# Exploring a nanobody interface with a Desulfovibrio cation transporter

The target is a cation transporter from Desulfovibrio, possibly a single domain of it.

Target sequence: MEMLSFARYVRSFIPGRVRVRHPALRKPAVASEARMRLEGMRGIQSVEVNTETGSALILYNAKELTQDELIAEGVVWARWLNTKG

Starting nanobody: QVQLVESGGGLVQAGGSLRLSCAASRSNIKINAMGWYRQAPGKQRELVADITRRGLAFYADSVKGRFTIARDNAKNTAYLQMNSLKPEDTAVYYCNAFTLESGDKYLWGQGTQVTVSS

The two are predicted to dock like this:
């Protein structure tokens, strides 16, 4: 079974700002856990989750997190979100 | 070109512990994330644990608090410490890796059997 890539969930991505959409984020418990864990990560400045759309806006310090590191983090996050779906 | 080599499986009594290892065949390639999936007979393969190069770890609910994933970035090796094992943990455990430095971005190990007897 091929693993889903992070890219299919990305709505916009520029240095310091990424917006993603995933159906599991429409569940309040999942959104709350994702926000809490992301906000605790080094380099993440803020996380806003809209449970009506399943969208998350993540602001991050691009000097602490490279694009490649964020993509790798996103792959792992997508795998976890898929278990909640 | 890059292969994952798994070790550490075996037979253990319920309540016991095992430590799985997964090493990439090359240490000079950046492995962005490593993880473990498991598959029991007749069931679908399921995520057990994932860890990023920065040390962010995720666990399936069924193993949280009992299993710990770690990695050694210099050796491109991941470890899964499995404590308080239950018969329900019996499965073939597959290492998985994600790398942006290979044409095949997702790599899989051959699998190692873990059997937990009651």
């Amino acid at each position: 079974m091929e693993m889903l890539s992070f890219a299919r969930y990305v709505r916009s991505f520029i240095p310091g700002r990424v917006r993603v959409r995933h159906p599991a984020l429409r569940k309040p418990a999942v959104a709350s856990e994702a926000r809490m864990r992301l906000e605790g990560m080094r380099g993440i400045q803020s996380v806003e989750v809209n449970t009506e759309t399943g969208s998350a806006l993540i602001l991050y310090n691009a000097k602490e997190l490279t694009q490649d590191e964020l993509i790798a983090e996103g792959v792992v996050w997508a795998r976890w979100l898929n278990t909640k779906g | 070109q890059v292969q994952l080599v798994e070790s550490g499986g075996g037979l253990v009594q319920a309540g016991g512990s095992l430590r799985l290892s997964c090493a990439a065949s090359r240490s000079n390639i950046k492995i962005n994330a490593m993880g473990w999936y498991r598959q029991a007979p007749g069931k679908q393969r399921e995520l057990v644990a994932d860890i990023t190069r920065r040390g962010l770890a995720f666990y399936a609910d069924s193993v949280k608090g009992r299993f710990t994933i770690a990695r050694d970035n210099a050796k491109n090796t991941a470890y899964l410490q499995m404590n308080s094992l239950k018969p329900e943990d019996t499965a073939v455990y597959y290492c998985n890796a994600f790398t942006l430095e290979s044409g095949d971005k997702y790599l899989w190990g051959q699998g190692t059997q873990v059997t937990v007897s009651s």

The target's site is largely helical. It includes acidic D68, E69 and E73, nonpolar I71, A72, V75, V76, W77 and W80, and basic R37, R79 and K84. Loops contribute residues such as M41, R42, E64 and L65.

All structures and binding effects here are computed, not measured. Numbering is sequential along each chain, with no antibody scheme. Each candidate makes one nanobody substitution in the best design so far and is compared with it.

## 1. R54Y

What happens when tyrosine replaces this CDR2 arginine?

Prediction: Computed binding goes down. R54 hydrogen-bonds to the backbone of target R42, despite their shared charge, and lies against L65 and E69. Tyrosine instead hydrogen-bonds to E69 and touches E73, while binder L56 loses target M41. Arginine's reach and positive charge probably suit this acidic patch better.

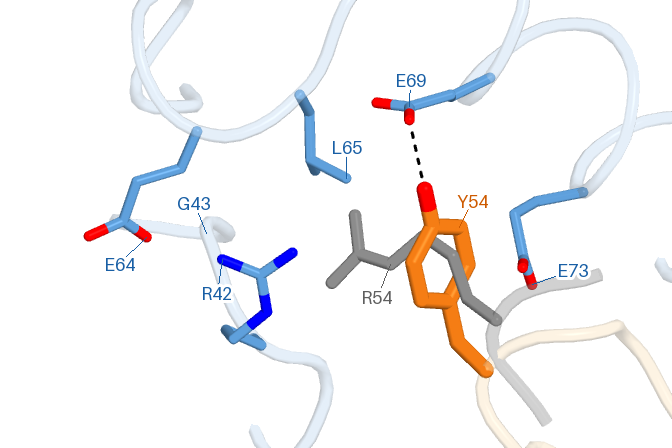
R54Y, with the old side chain gray, the new one orange, and target residues including R42, E69 and E73 blue. Here and below, any dashes link polar atoms that lie close in one sampled model; the text counts only contacts that most of the models share.

## 2. Y106M

How does methionine compare with tyrosine at this CDR3 position?

Prediction: The two are about level by the score. Y106 rests against target M3, whereas methionine meets R79. One contact may simply offset the other, and the starting design stays.

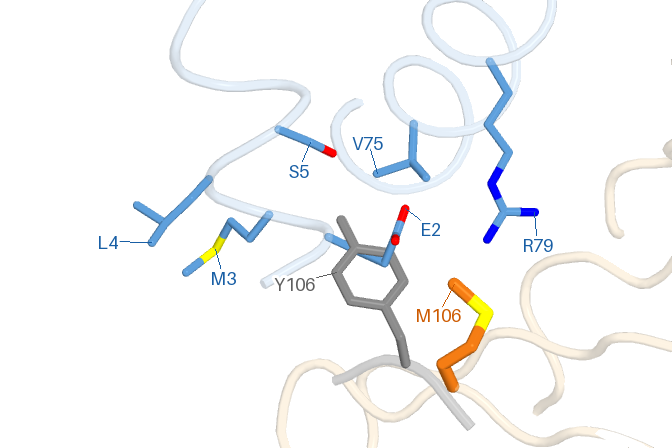
Y106M beside target M3, S5 and R79.

## 3. L100H

What does histidine do in place of this CDR3 leucine?

Prediction: It is expected to hurt. Leucine sits against target D68 and I71, which histidine only grazes. The flat, polar ring seems a poorer partner for nonpolar I71.

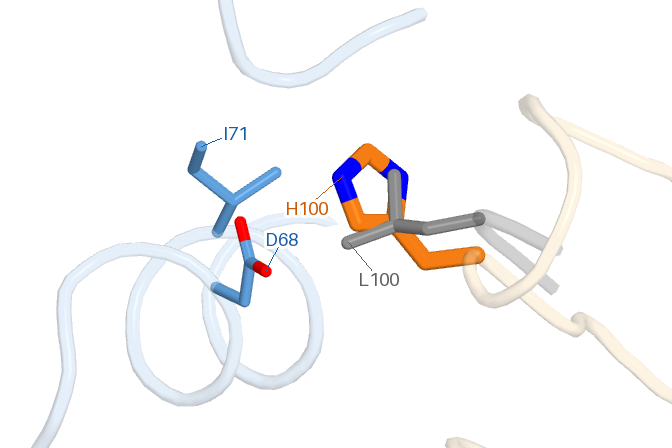
L100H with target D68 and I71.

## 4. D50Q

How does exchanging this CDR2 acid for an amide affect binding?

Prediction: The candidate is expected to be a weaker binder. D50 touches target V76 and forms a salt bridge with R79. Glutamine hydrogen-bonds to R79 and the V76 backbone, but these neutral bonds apparently cannot replace the charge pair.

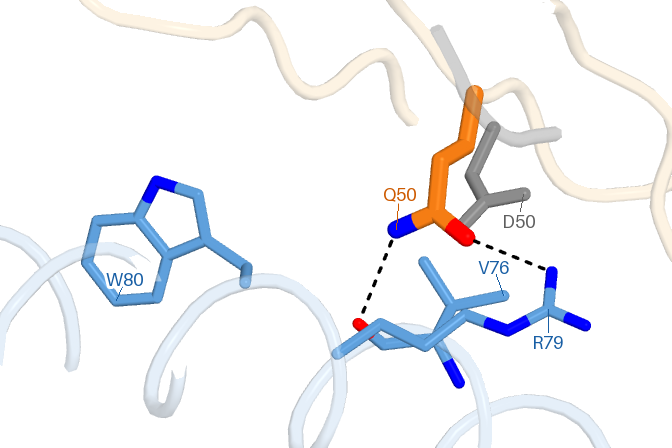
D50Q near target V76, R79 and W80.

## 5. Y106R

What if position 106 carries arginine?

Prediction: Computed binding falls. Arginine trades tyrosine's contact with target M3 for a salt bridge to E2, but brings its positive charge near R79. Binder N96 loses its hydrogen bond to R79, although R54, F98 and L100 gain contacts. Since neutral methionine is tolerated here, repulsion is a plausible cause.

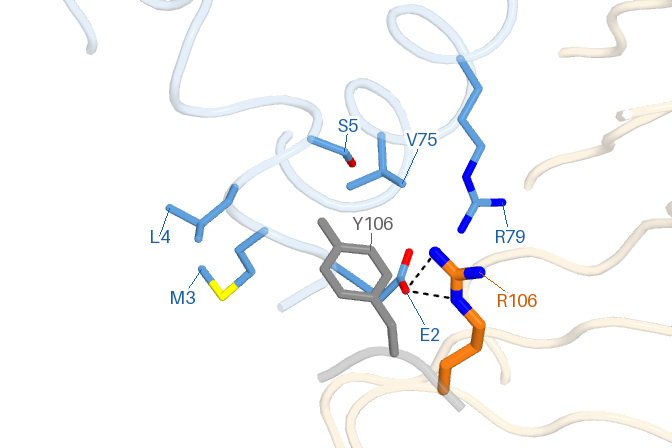
Y106R among target E2, M3 and R79.

## 6. R54N

How does a short amide fare at position 54?

Prediction: It is inferior by the score. Asparagine hydrogen-bonds to target E73 but gives up arginine's contacts with R42, L65 and E69. Binder K30 gains a salt bridge to E69, while L56 again loses M41. As with tyrosine, a new hydrogen bond seems insufficient compensation.

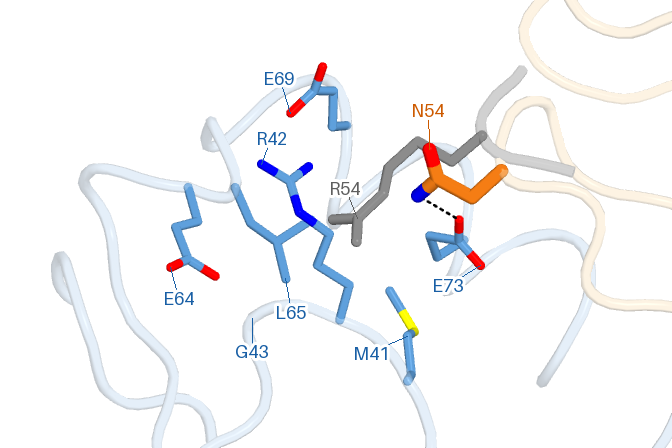
R54N with target R42, L65, E69 and E73.

## 7. F98M

What follows from replacing this CDR3 ring with methionine?

Prediction: Computed binding drops sharply. F98 covers a nonpolar patch formed by target I71, A72 and V75. The methionine candidate cannot be placed reliably, so its contacts are unknown. A greasy side chain alone may not suffice without the ring's breadth and rigidity.

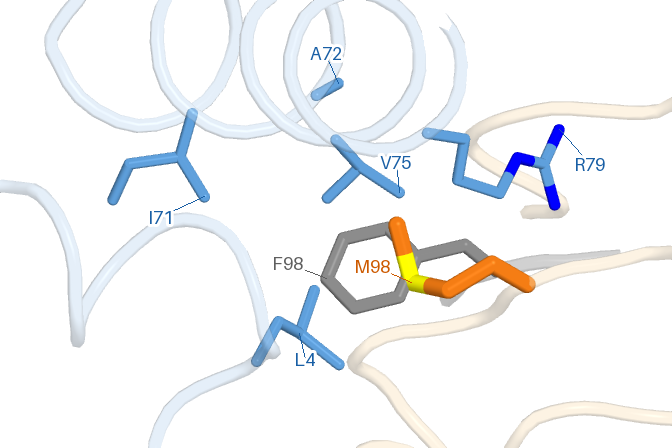
F98M near target I71, A72 and V75.

## 8. Y59K

What is the effect of lysine at this CDR2 position?

Prediction: Lysine is expected to hurt. Y59 only brushes target W80, and the candidate's placement is uncertain. So slight an original contact does not explain the decline.

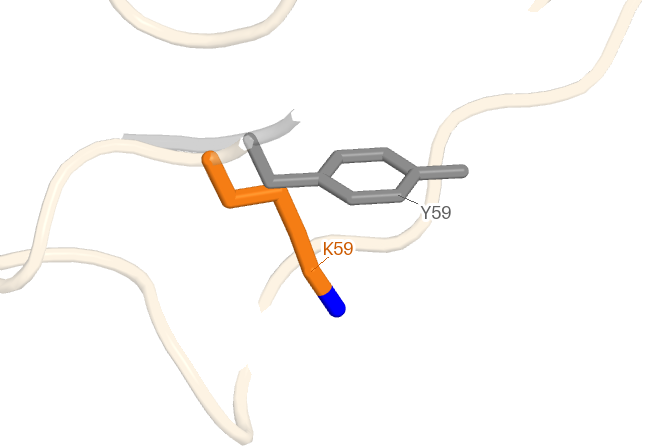
Y59K, with no target residue near enough to be drawn.

## 9. T52R

How does arginine compare with this CDR2 threonine?

Prediction: The candidate is expected to be a much weaker binder. T52 hydrogen-bonds to target E73 and nestles against E73 and V76. No dependable complex emerges with arginine. Although its charge complements E73, it is probably too large for the space.

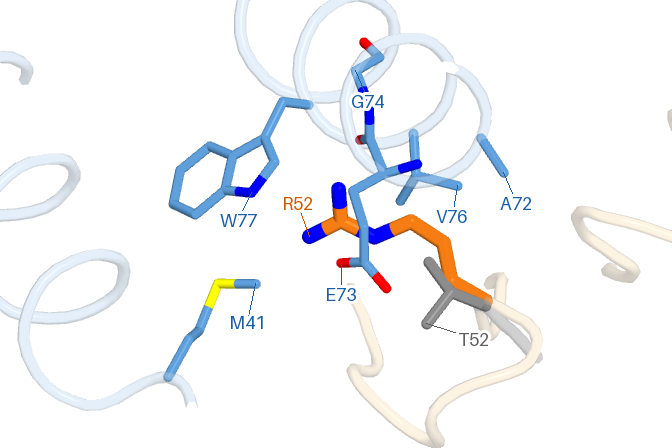
T52R laid onto the earlier design's pose, near target E73, V76 and W77.

## 10. F98E

What happens with glutamate at position 98?

Prediction: It is far inferior by the score. As with methionine, the binding arrangement is unresolved. Both substitutions remove the ring from target I71, A72 and V75, and glutamate would also put a charge against that nonpolar surface.

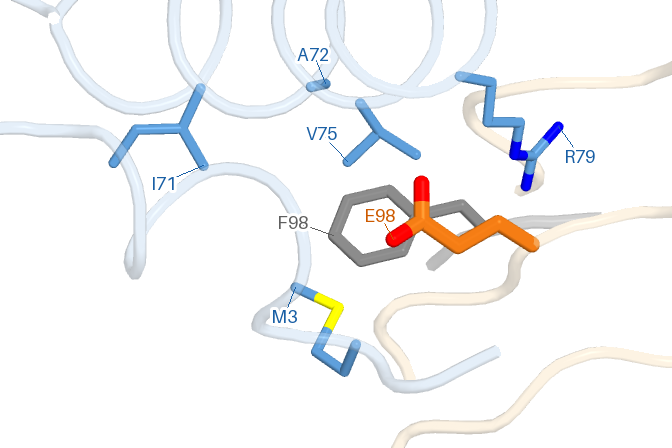
F98E beside target I71, A72 and V75.

## 11. Y59V

How does valine fare at position 59?

Prediction: Computed binding goes up, and Y59V is carried forward. Tyrosine's faint touch on target W80 disappears, and valine makes no lasting target contact. However, binder R54 gains a salt bridge to target E73, and L56 reaches V76. Since lysine also removes the ring, the benefit may come from how compact, branched valine positions CDR2.

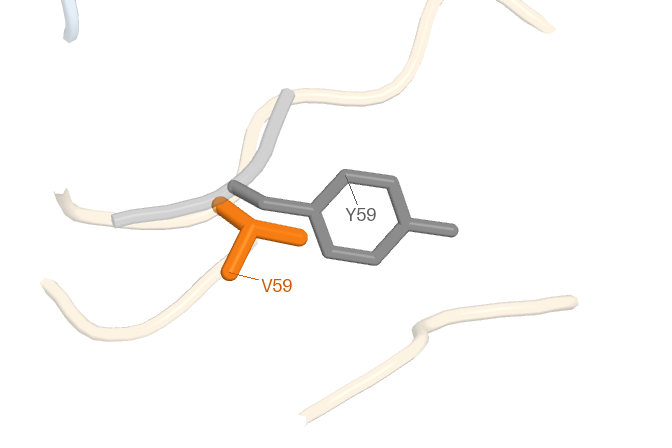
Y59V, with no target residue within drawing range.

## 12. L56N

What does a polar amide do in place of this CDR2 leucine?

Prediction: It is expected to help, so L56N joins Y59V. Leucine touches target M41, E73, V76 and W77. Asparagine keeps M41 and E73 and adds a hydrogen bond to E73, while binder R54 gains a salt bridge to E69. Pairing with these acids appears to outweigh the lost nonpolar contact.

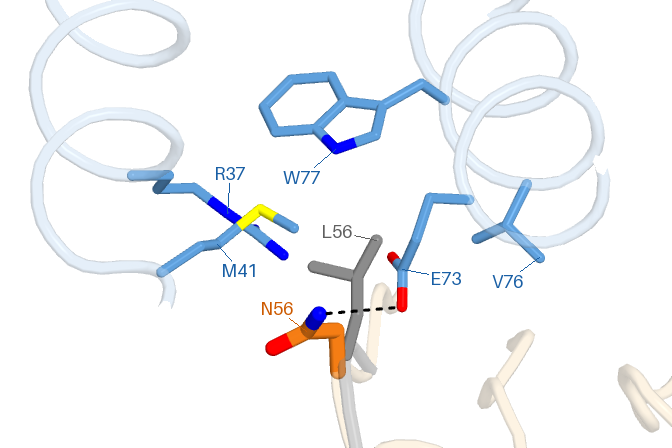
L56N among target M41, E73, V76 and W77.

## 13. F58L

How does leucine compare with this CDR2 phenylalanine?

Prediction: The candidate is expected to be a stronger binder, and F58L is kept alongside Y59V and L56N. Leucine retains the ring's contacts with target V76, W77 and W80 but leaves R37. It may fit this nonpolar surface more comfortably, though the contacts alone do not explain the gain.

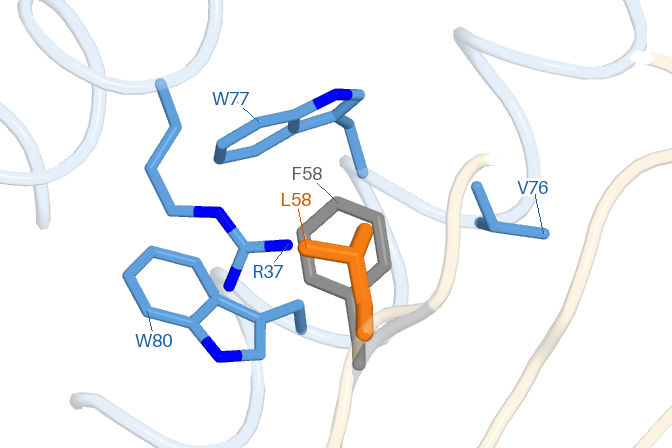
F58L with target R37, V76, W77 and W80.

## 14. K105R

What comes of swapping one basic residue for another in CDR3?

Prediction: Computed binding is essentially unchanged, and K105 stays. Lysine only skims target E2, and arginine finds no consistent partner, suggesting a peripheral position.

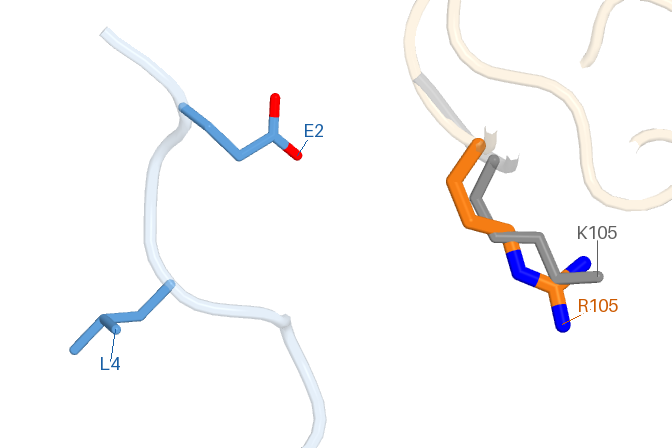
K105R near target E2 and L4.

## 15. N32K

What if this CDR1 asparagine becomes lysine?

Prediction: The candidate is inferior to the best design so far by the score. N32 lightly touches target D68 and A72. Lysine leans on A72 without pairing with D68, and binder L58 gains contact with R37. An unpaired charge beside nonpolar A72 may be the cost.

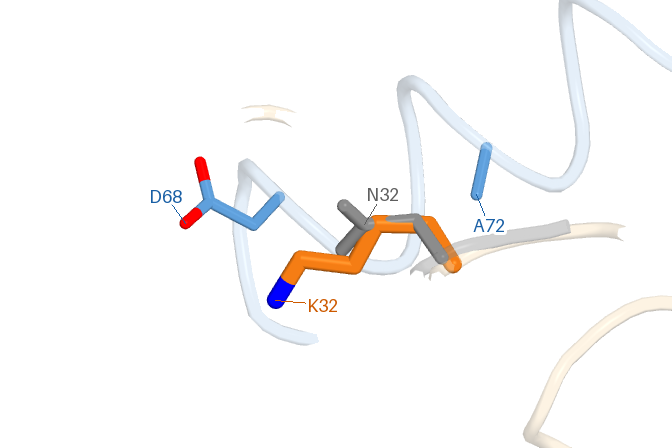
N32K beside target D68 and A72.

## 16. L58D

How does aspartate fare at position 58?

Prediction: It is expected to hurt greatly. Aspartate forms a salt bridge with target R37 and still touches W80, but loses leucine's contacts with V76 and W77. Binder K64 also loses its salt bridge to E33, and F98 its contact with A72. The nonpolar cover that both leucine and phenylalanine provide seems worth more than the new charge pair.

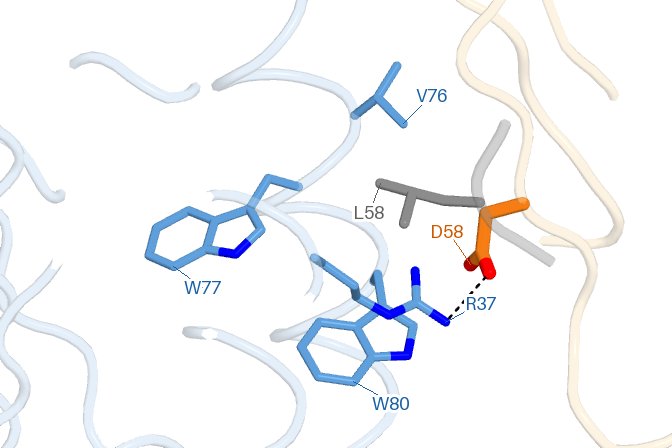
L58D among target R37, V76, W77 and W80.

## 17. R54E

What happens when the charge at position 54 is reversed?

Prediction: Computed binding goes down steeply. R54 now forms salt bridges with target E69 and E73 and hydrogen-bonds to the backbones of R42 and E64. The glutamate candidate has no trustworthy placement. It would put an acid among acids, which may explain a larger drop than with either neutral replacement.

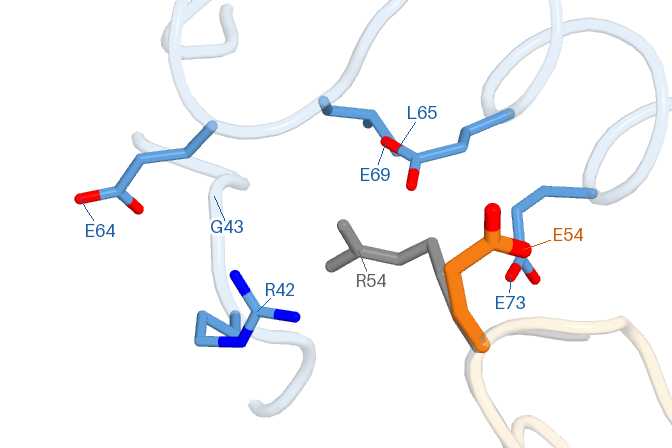
R54E laid onto the earlier design's pose, near target R42, E64, E69 and E73.

## The resulting design

The best design overall combines L56N, F58L and Y59V, all in CDR2. It is expected to be a much stronger binder than the starting nanobody, and its interface is modelled with confidence.

Final sequence: QVQLVESGGGLVQAGGSLRLSCAASRSNIKINAMGWYRQAPGKQRELVADITRRGNALVADSVKGRFTIARDNAKNTAYLQMNSLKPEDTAVYYCNAFTLESGDKYLWGQGTQVTVSS

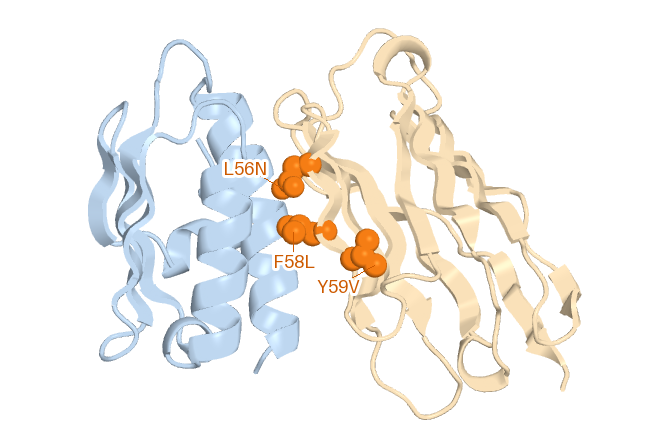
The final complex, with the target pale blue, the nanobody pale orange and the changed side chains as orange spheres.

## What this target wants from a binder

The predictions favor nonpolar cover for the target's nonpolar helical surface: phenylalanine at binder position 98 over I71, A72 and V75, leucine at 100 beside I71, and leucine at 58 against V76, W77 and W80.

For the target's acidic patch around E69 and E73, they favor arginine at 54, with small hydrogen-bonding residues at 52 (threonine) and 56 (asparagine). Target R79 is best served by aspartate at 50, and valine is preferred at 59, apparently for indirect reasons. Binder D61 and K64 also pair with target K84 and E33, though neither is varied here.

The predictions argue against acids at 54, 58 or 98, bulk at 52, losing the ring at 98, and adding positive charge at 32, 59 or 106. A new salt bridge or hydrogen bond is not expected to help merely by forming, because what it displaces can matter more.